# Nanobody variants against a YcfA family protein

The target is a YcfA family protein from the Terrabacteria group, possibly one domain of it.

Target sequence: MSKREKLIKKMRENPKGIRFEEVDNLLVGIGFHRRQPRKGSSHYIYRMGPHKLVIKRENPVKPVYIKEAIEIIDLIEKGENLNE

Starting nanobody, numbered sequentially along the chain: DVQLVESGGGLVQAGGSLRVSCAASGRTDNTFTYGWFRQAPGKEREFVAAILVLSGNTYYADSVKGRFTISRDSAKNTVYLQMNSLKPEDTAVYYCAAGNNLLVKNRGNPRNYDYWGQGTQVTVSS

Predicted structure:
């Protein structure tokens, strides 16, 4: 199982203790475009097509952001196959 | 770039079973979908099955649901198609395909796959 697949499994099963660098590398690596935050903000914006995710940079990343990231990844995968 | 090599094709009697394999190598980090397609002589290439790398979810053409199973061994980076209850109409060249875009409109459309294997012949005798 690749590093990416292991991280996604961890994010699904136990979203606690995930570091920002791990989530950032994952999202950029699977095709999200990251936008740097404006001065004074710790919130990073990730986009892929019509999908948008906002994550506050902190370690560990709060589980609510991890759950939201997984939900969007699953939506991207699922939505395209439902139109067949 | 991704290289795909199919194997395991052959001749089998109707009602029999066969497993075909697809070994993936090269720069597979950005592959998000593996698919099986098939093409019979004089026909268009048709979708058979797909597996999504990130979720492990699988999808099947209606003609093979309940008979065929796609799976992936991530350690070997190999995709399998287990074909049971084979019928003469399953006779075709079976192609493995890899899609490198996570956001695609239709994973049953061969245009959404960037890399293709050479194919392996499956022949089901009546």
């Amino acid at each position: 199982m690749s590093k990416r697949e292991k991280l996604i499994k961890k994010m699904r099963e136990n979203p606690k203790g995930i570091r920002f660098e791990e989530v950032d590398n994952l999202l950029v690596g699977i095709g999200f475009h990251r936008r740097q935050p404006r001065k004074g903000s710790s919130h990073y914006i990730y986009r892929m097509g019509p999908h948008k995710l906002v994550i506050k940079r902190e370690n560990p990343v709060k589980p609510v952001y991890i759950k939201e990231a997984i939900e969007i990844i699953d939506l991207i995968e699922k939505g395209e196959n439902l139109n067949e | 770039d991704v290289q795909l090599v199919e194997s395991g094709g052959g001749l089998v009697q109707a009602g029999g079973s066969l497993r075909v394999s697809c070994a993936a190598s090269g720069r597979t980090d950005n592959t998000f979908t593996y698919g099986w397609f098939r093409q019979a002589p004089g026909k268009e290439r048709e979708f058979v099955a797909a597996i999504l790398v990130l979720s492990g979810n699988t999808y099947y053409a209606d003609s093979v649901k309940g008979r065929f199973t796609i799976s992936r061994d991530s350690a070997k980076n190999t995709v399998y198609l287990q074909m049971n209850s084979l019928k003469p109409e399953d006779t075709a060249v079976y192609y493995c395909a890899a899609g490198n875009n996570l956001l695609v409109k239709n994973r049953g459309n061969p245009r959404n796959y960037d890399y293709w294997g050479q194919g392996t012949q499956v022949t089901v005798s009546s």

All structures here are computed, and every verdict on binding rests on a prediction of the interface rather than a measurement.

## CDR2 and the target helix around K78

N57Y, in CDR2, is predicted to strengthen binding. The asparagine has no stable contact, whereas the tyrosine rests against target K78, plausibly using the hydrocarbon stretch of the lysine as a surface for its ring. Nearby, binder L54 gains a backbone hydrogen bond to target R12 and packing against I73. This variant becomes the incumbent, the best design so far, on which variants are built until one outperforms it.

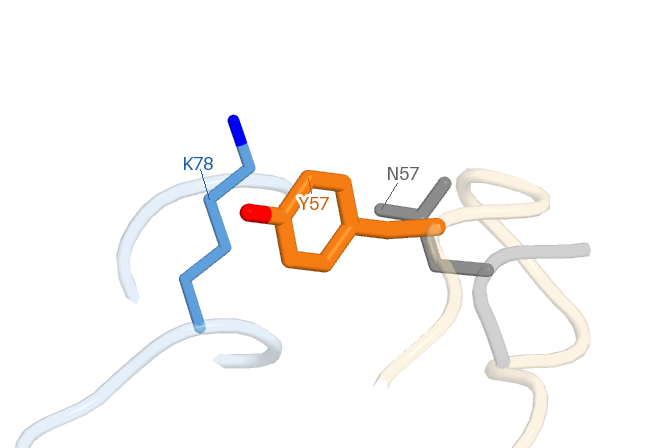
Binder mutation N57Y beside target K78, with the old side chain in gray, the new one in orange and target residues in blue. Here and below, any dashes link polar atoms that lie close in one sampled model; only those that persist from model to model count as bonds in the text.

## CDR3 beside target M48 and N81

Predicted affinity falls with L102R/V104F. In the incumbent, L102 of CDR3 sits against target I30, M48, I76 and E77, and the backbone of V104 hydrogen-bonds to target N81. The variant cannot be placed reliably on the target. A charge on that mostly nonpolar patch is a plausible cause, but the phenylalanine may contribute too.

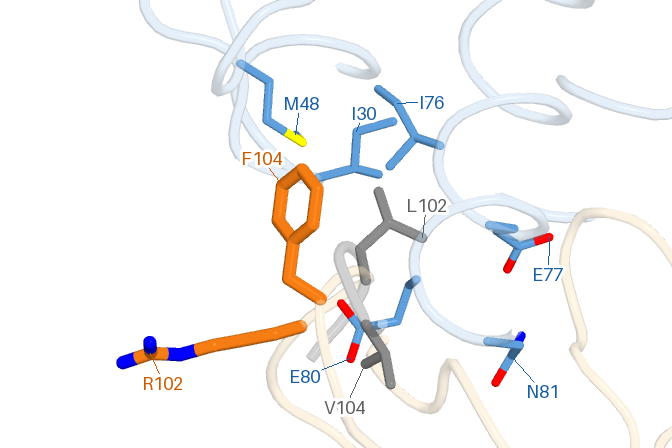
L102R/V104F with target I30, M48, I76, E77, E80 and N81.

N106H leaves predicted binding essentially unchanged and is not kept. Binder N106 only grazes target N81, while the histidine lies against E84 and hydrogen-bonds to it. E84 ends the target chain, where mobility and exposure to water may make such a bond worth little.

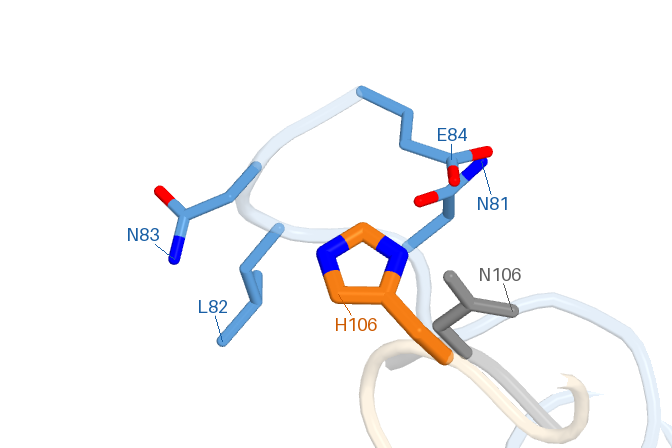
N106H beside target residues N81 to E84.

## CDR1 and CDR2 along the target helices

The calculation strongly disfavors N30S/Y57N. Binder N30, in CDR1, merely brushes target R4, and restoring N57 removes the ring that lay on target K78. No dependable pose emerges. Losing the tyrosine probably accounts for some of the drop, though the serine's share is unknown.

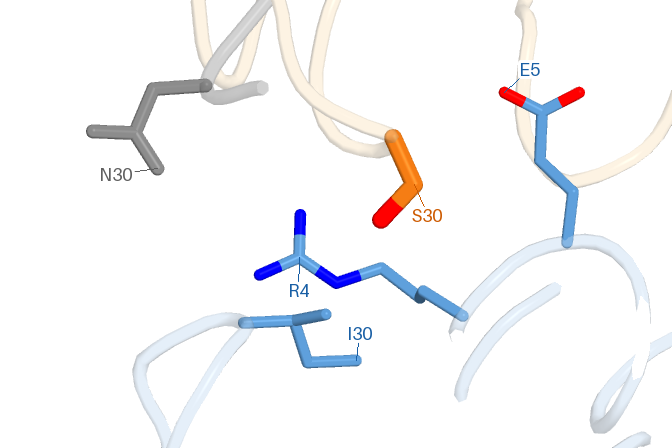
N30S near target R4, E5 and I30, with the variant laid onto the incumbent's pose.

With L52H, predicted affinity falls sharply. This CDR2 leucine lies against target E77, and the histidine variant has no well-defined binding mode. A rigid, polar ring may fit poorly where the leucine covers the glutamate's carbon chain.

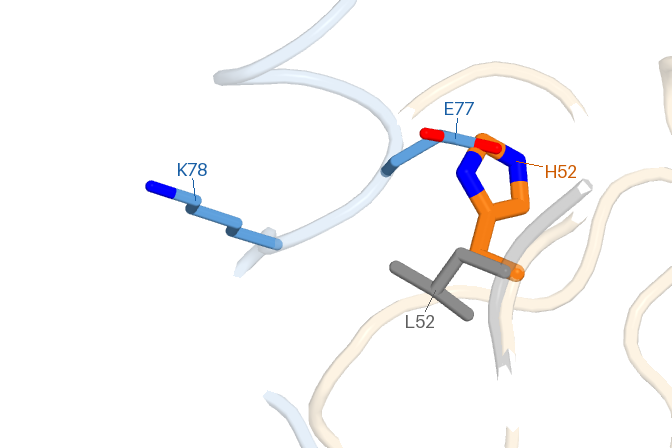
L52H near target E77 and K78, superimposed on the incumbent's pose.

Y57R performs about as well as the incumbent in silico. The arginine trades the tyrosine's contact with target K78 for a salt bridge to D74. Binder L103 gains contact with target E80, while L54 loses both its packing and its backbone hydrogen bond to E77. These changes appear to balance, suggesting that position 57 can use either neighbor on this helix. Y57 stays.

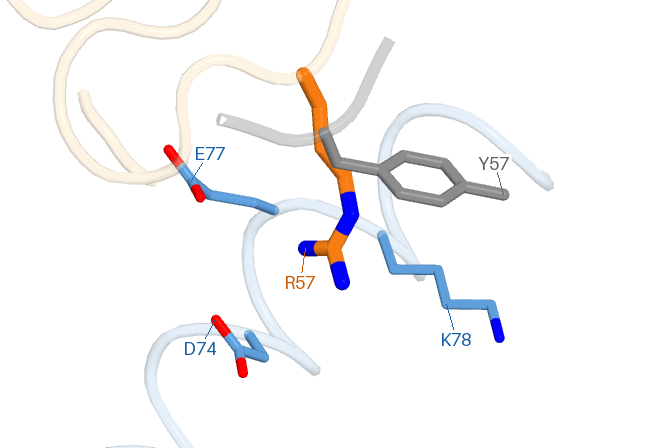
Y57R with target D74, E77 and K78.

## CDR2 and CDR3 around target I30 and E77

L102R/N106D underperforms in silico. It replaces the leucine on the target's I30, M48 and I76 patch and the asparagine that skims N81, leaving the pose uncertain. Both variants carrying R102 fare worse, which casts suspicion on the arginine, although the aspartate also adds negative charge near the target's acidic tail.

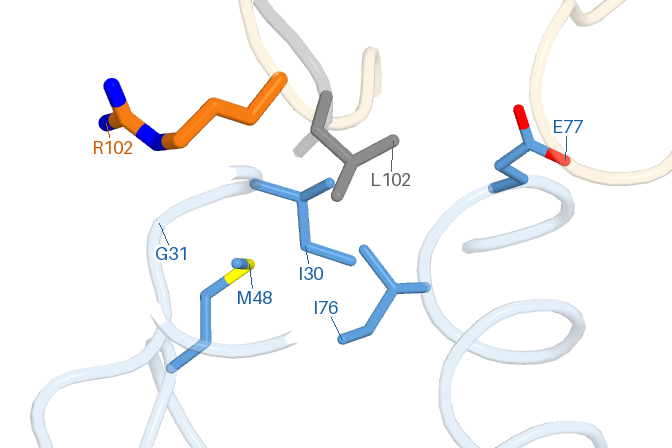
L102R among target I30, M48, I76 and E77, with the variant laid onto the incumbent's pose.

L54R/G108I is predicted to weaken binding greatly. Binder L54 nestles among target R4, I30, I73 and E77, with backbone hydrogen bonds to R12 and E77, while G108 has no lasting contact. The variant finds no convincing pose. An arginine could be repelled by the target's R4 and R12, and replacing a glycine could distort CDR3; either might explain the result.

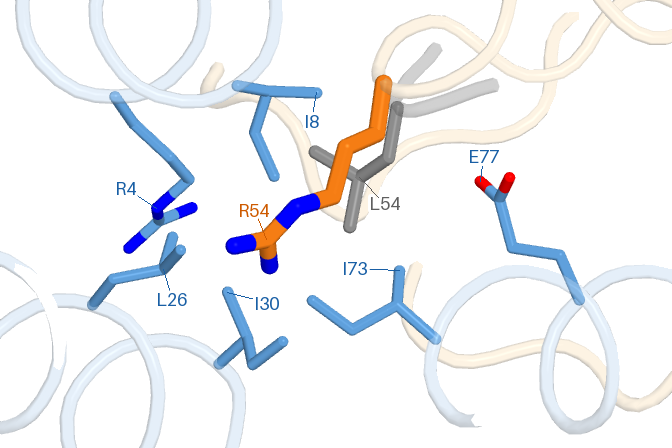
L54R among target R4, I8, I30, I73 and E77, superimposed on the incumbent's pose.

The calculation disfavors L54M/L102D. Both binder leucines touch target I30 and E77, and with both replaced the complex is too uncertain to read. Methionine preserves nonpolar character, so an aspartate on a greasy surface beside E77 is the likelier problem, but neither mutation is tested alone.

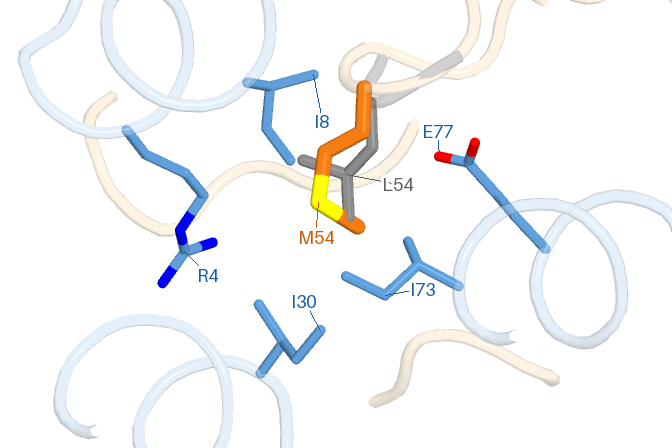
L54M with target R4, I8, I30, I73 and E77.

R107T lowers predicted affinity. The CDR3 arginine hydrogen-bonds to the backbone of target E77 and leans on N81; with threonine there is no trustworthy pose. The short side chain probably cannot reach that backbone, and it also gives up a positive charge near an acidic stretch of the target.

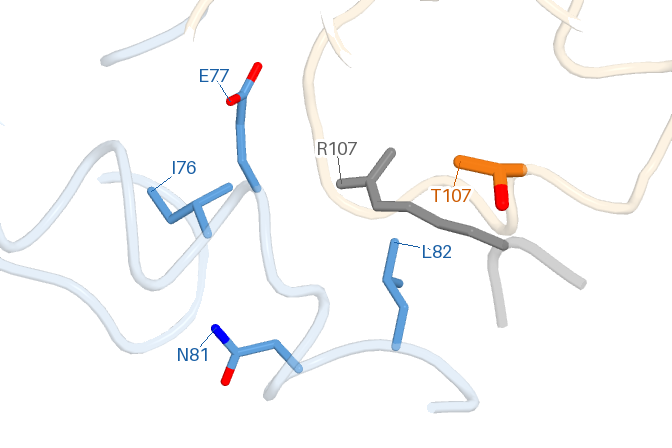
R107T beside target I76, E77, N81 and L82.

For L102F, predicted affinity rises substantially. The phenylalanine retains the leucine's contacts with target I30, M48, I76 and E77 and also reaches I73. Binder L103 picks up target E80, while L54 gives up its packing on I30, I73 and E77. The larger ring seems to fill the hydrophobic patch more completely, taking over some of it from L54. This variant is the new incumbent.

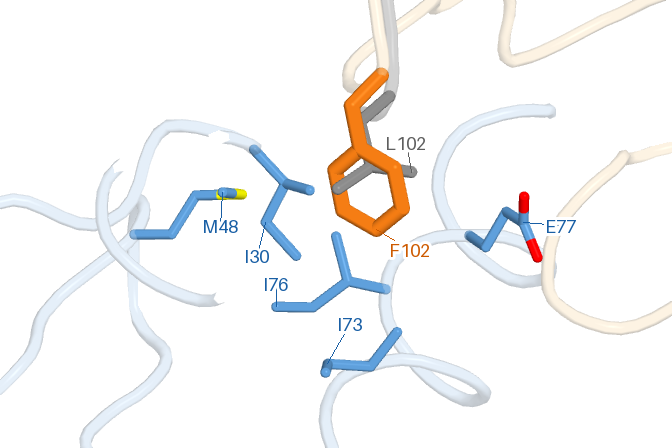
L102F among target I30, M48, I73, I76 and E77.

L52A underperforms by a wide margin in silico. Shortening the leucine that lies against target E77 leaves no reliably modelled complex. As with histidine here, the change may disturb a snug fit that helps seat CDR2 on the helix.

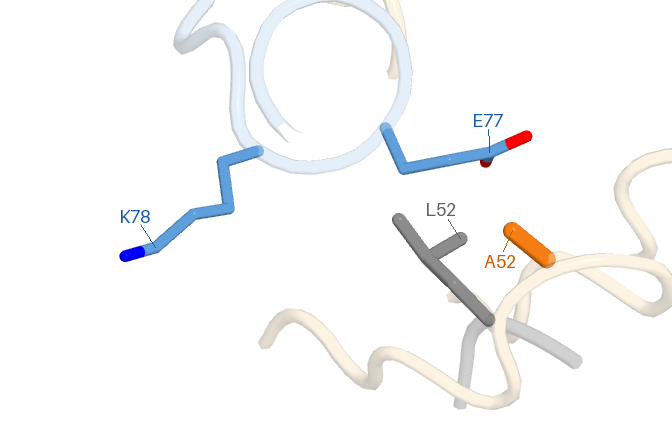
L52A beside target E77 and K78.

## The flanks, from target R4 to M48 and E80

N30F/V104E is predicted to weaken binding. In this incumbent, binder N30 hydrogen-bonds to target R4, which the phenylalanine only brushes. V104 lightly touches target E80 and N81, whereas the glutamate holds no contact, perhaps repelled by E80. Binder L54 and K105 gain packing on target E77 and G79, respectively, but Y59 loses N81, F102 loses I73 and L103 loses E80. Either mutation could be responsible.

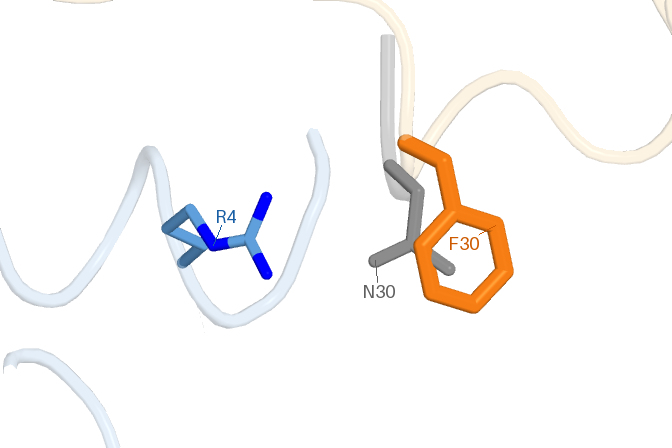
N30F beside target R4.

L52A/L103Y is favored by the calculation and becomes the incumbent. Binder A52 still touches target E77. In CDR3, L103 lay against target M48 and E80, and the tyrosine covers M48, G49 and I76. Binder L54 regains target I30 and I73, and S55 packs against E77, although R107 loses N81.

Since L52A alone fares so poorly on the same background, Y103 evidently makes the difference, perhaps by extending the ring packing beside F102. Whether the alanine helps or is merely tolerated remains open, as L103Y is not tested with L52.

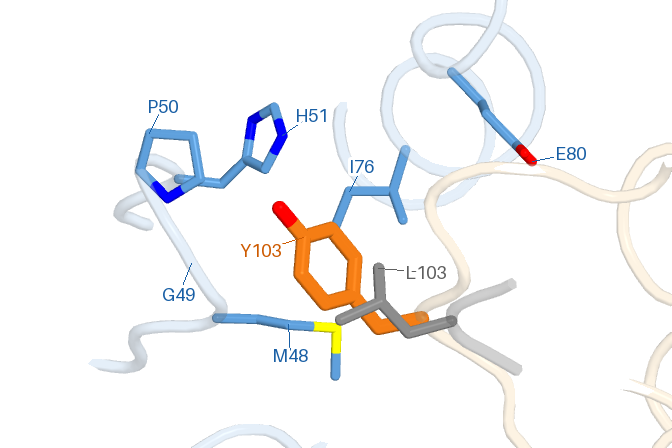
L103Y with target M48, G49, P50, H51, I76 and E80.

## CDR3 across target I30 to E80

F102N brings a large drop in predicted affinity. The asparagine still touches target I30 and M48 and adds a hydrogen bond to the I30 backbone, but it loses I73, I76 and E77. Binder L54 gains contact with target I8. The new bond apparently cannot make up for the nonpolar surface the ring covered.

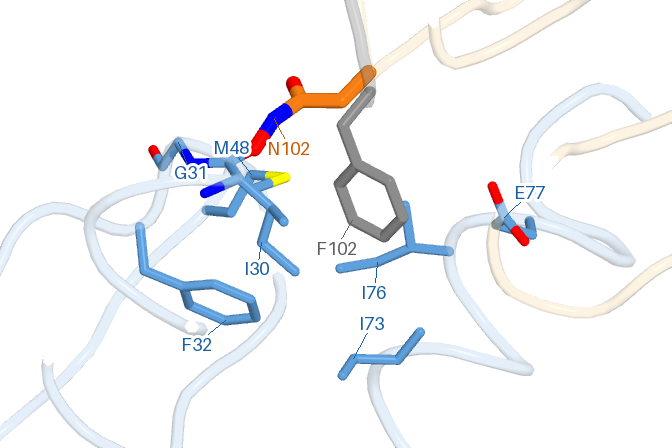
F102N among target I30, M48, I73, I76 and E77.

Y57Q/R107H is strongly disfavored by the calculation. It removes the tyrosine on target K78 together with the arginine that lies against E77 and hydrogen-bonds to its backbone, and the pose becomes unreliable. Both losses echo earlier variants, but their effects cannot be separated here.

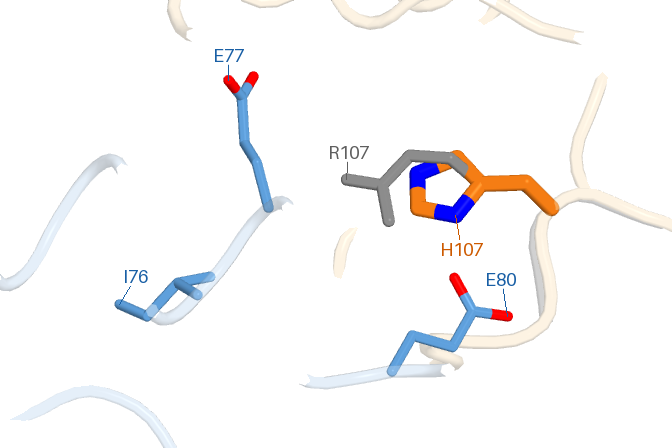
R107H near target I76, E77 and E80, with the variant laid onto the incumbent's pose.

Predicted affinity falls steeply with V104Y/K105Y. Both original CDR3 residues only skim target E80, yet the variant has no credible pose. Such faint contacts do not explain the result; adjacent bulky rings might crowd the interface or reshape the loop.

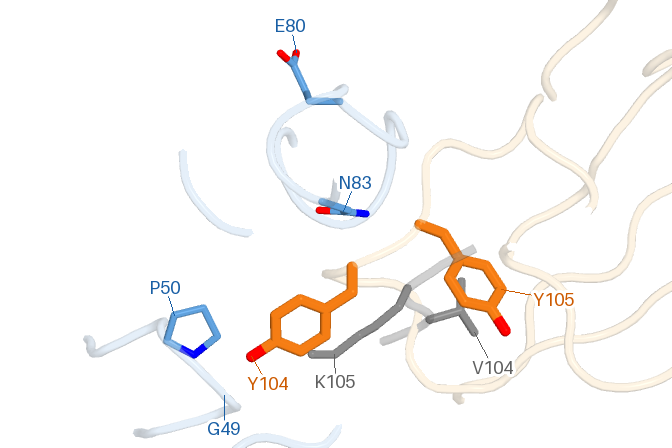
V104Y/K105Y near target G49, P50, E80 and N83.

## CDR2 and CDR1 at target N81 and R4

Y59N makes little difference to predicted binding and is not adopted. The CDR2 tyrosine hydrogen-bonds to the backbone of target E77 and rests on N81. The asparagine keeps the N81 contact and hydrogen-bonds to that residue instead, so one polar interaction appears to stand in for the other.

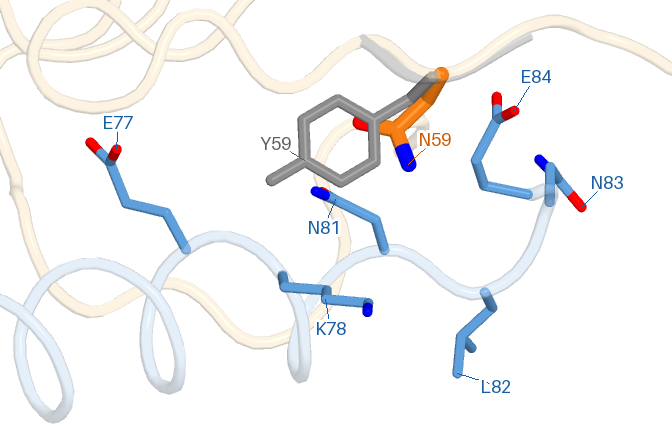
Y59N beside target E77, K78 and N81 to E84.

F32R is predicted to weaken binding severely. Binder F32, in CDR1, lies against target R4 and I30. The arginine loses I30 and, though still touching R4, brings like charges together; binder R107 also loses its packing on target E77. Repulsion and lost nonpolar contact probably both contribute.

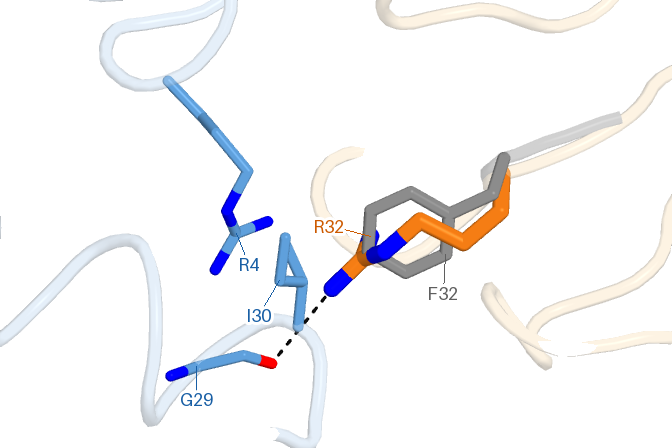
F32R with target R4, G29 and I30.

## What the target wants

The best design overall carries L52A/N57Y/L102F/L103Y. It far outperforms the starting nanobody in silico, and its interface is modelled with confidence.

Final sequence: DVQLVESGGGLVQAGGSLRVSCAASGRTDNTFTYGWFRQAPGKEREFVAAIAVLSGYTYYADSVKGRFTISRDSAKNTVYLQMNSLKPEDTAVYYCAAGNNFYVKNRGNPRNYDYWGQGTQVTVSS

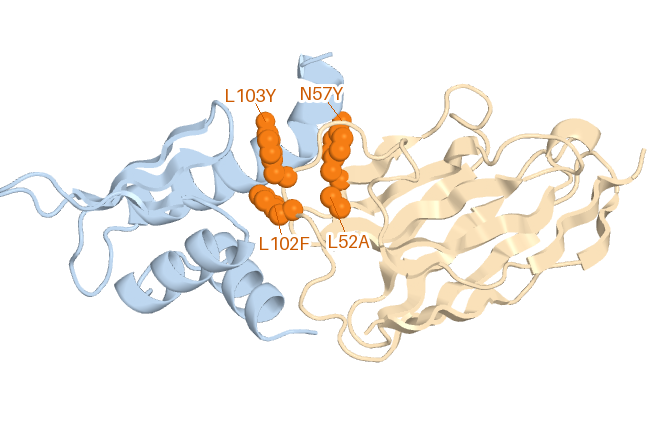
The final complex, with the target in pale blue, the binder in pale orange and side chains that differ from the start as orange spheres.

The predictions favor large nonpolar side chains over the target's I30, M48, I73 and I76 patch. Phenylalanine at binder position 102 does best of the residues tried there, with tyrosine at 103 extending the cover to target G49. Binder F32 and L54 border the same patch and also touch target R4.

Around target E77, the calculations favor a long hydrogen-bond donor, arginine, at binder position 107, while S55 also hydrogen-bonds to E77. Position 57 accepts a tyrosine against target K78 or an arginine paired with D74. Binder positions 59 and 106 tolerate the polar swaps tried, with no predicted gain. On the other flank, the model retains a salt bridge from framework R72 to target E5, though no variant tests it.

The predictions argue against small polar or charged residues at binder position 102, positive charge facing target R4, and shortening R107. Paired tyrosines at 104 and 105 are also disfavored. Position 52 depends on context: histidine and alanine each fare badly alone, and alanine is favored only in company with Y103.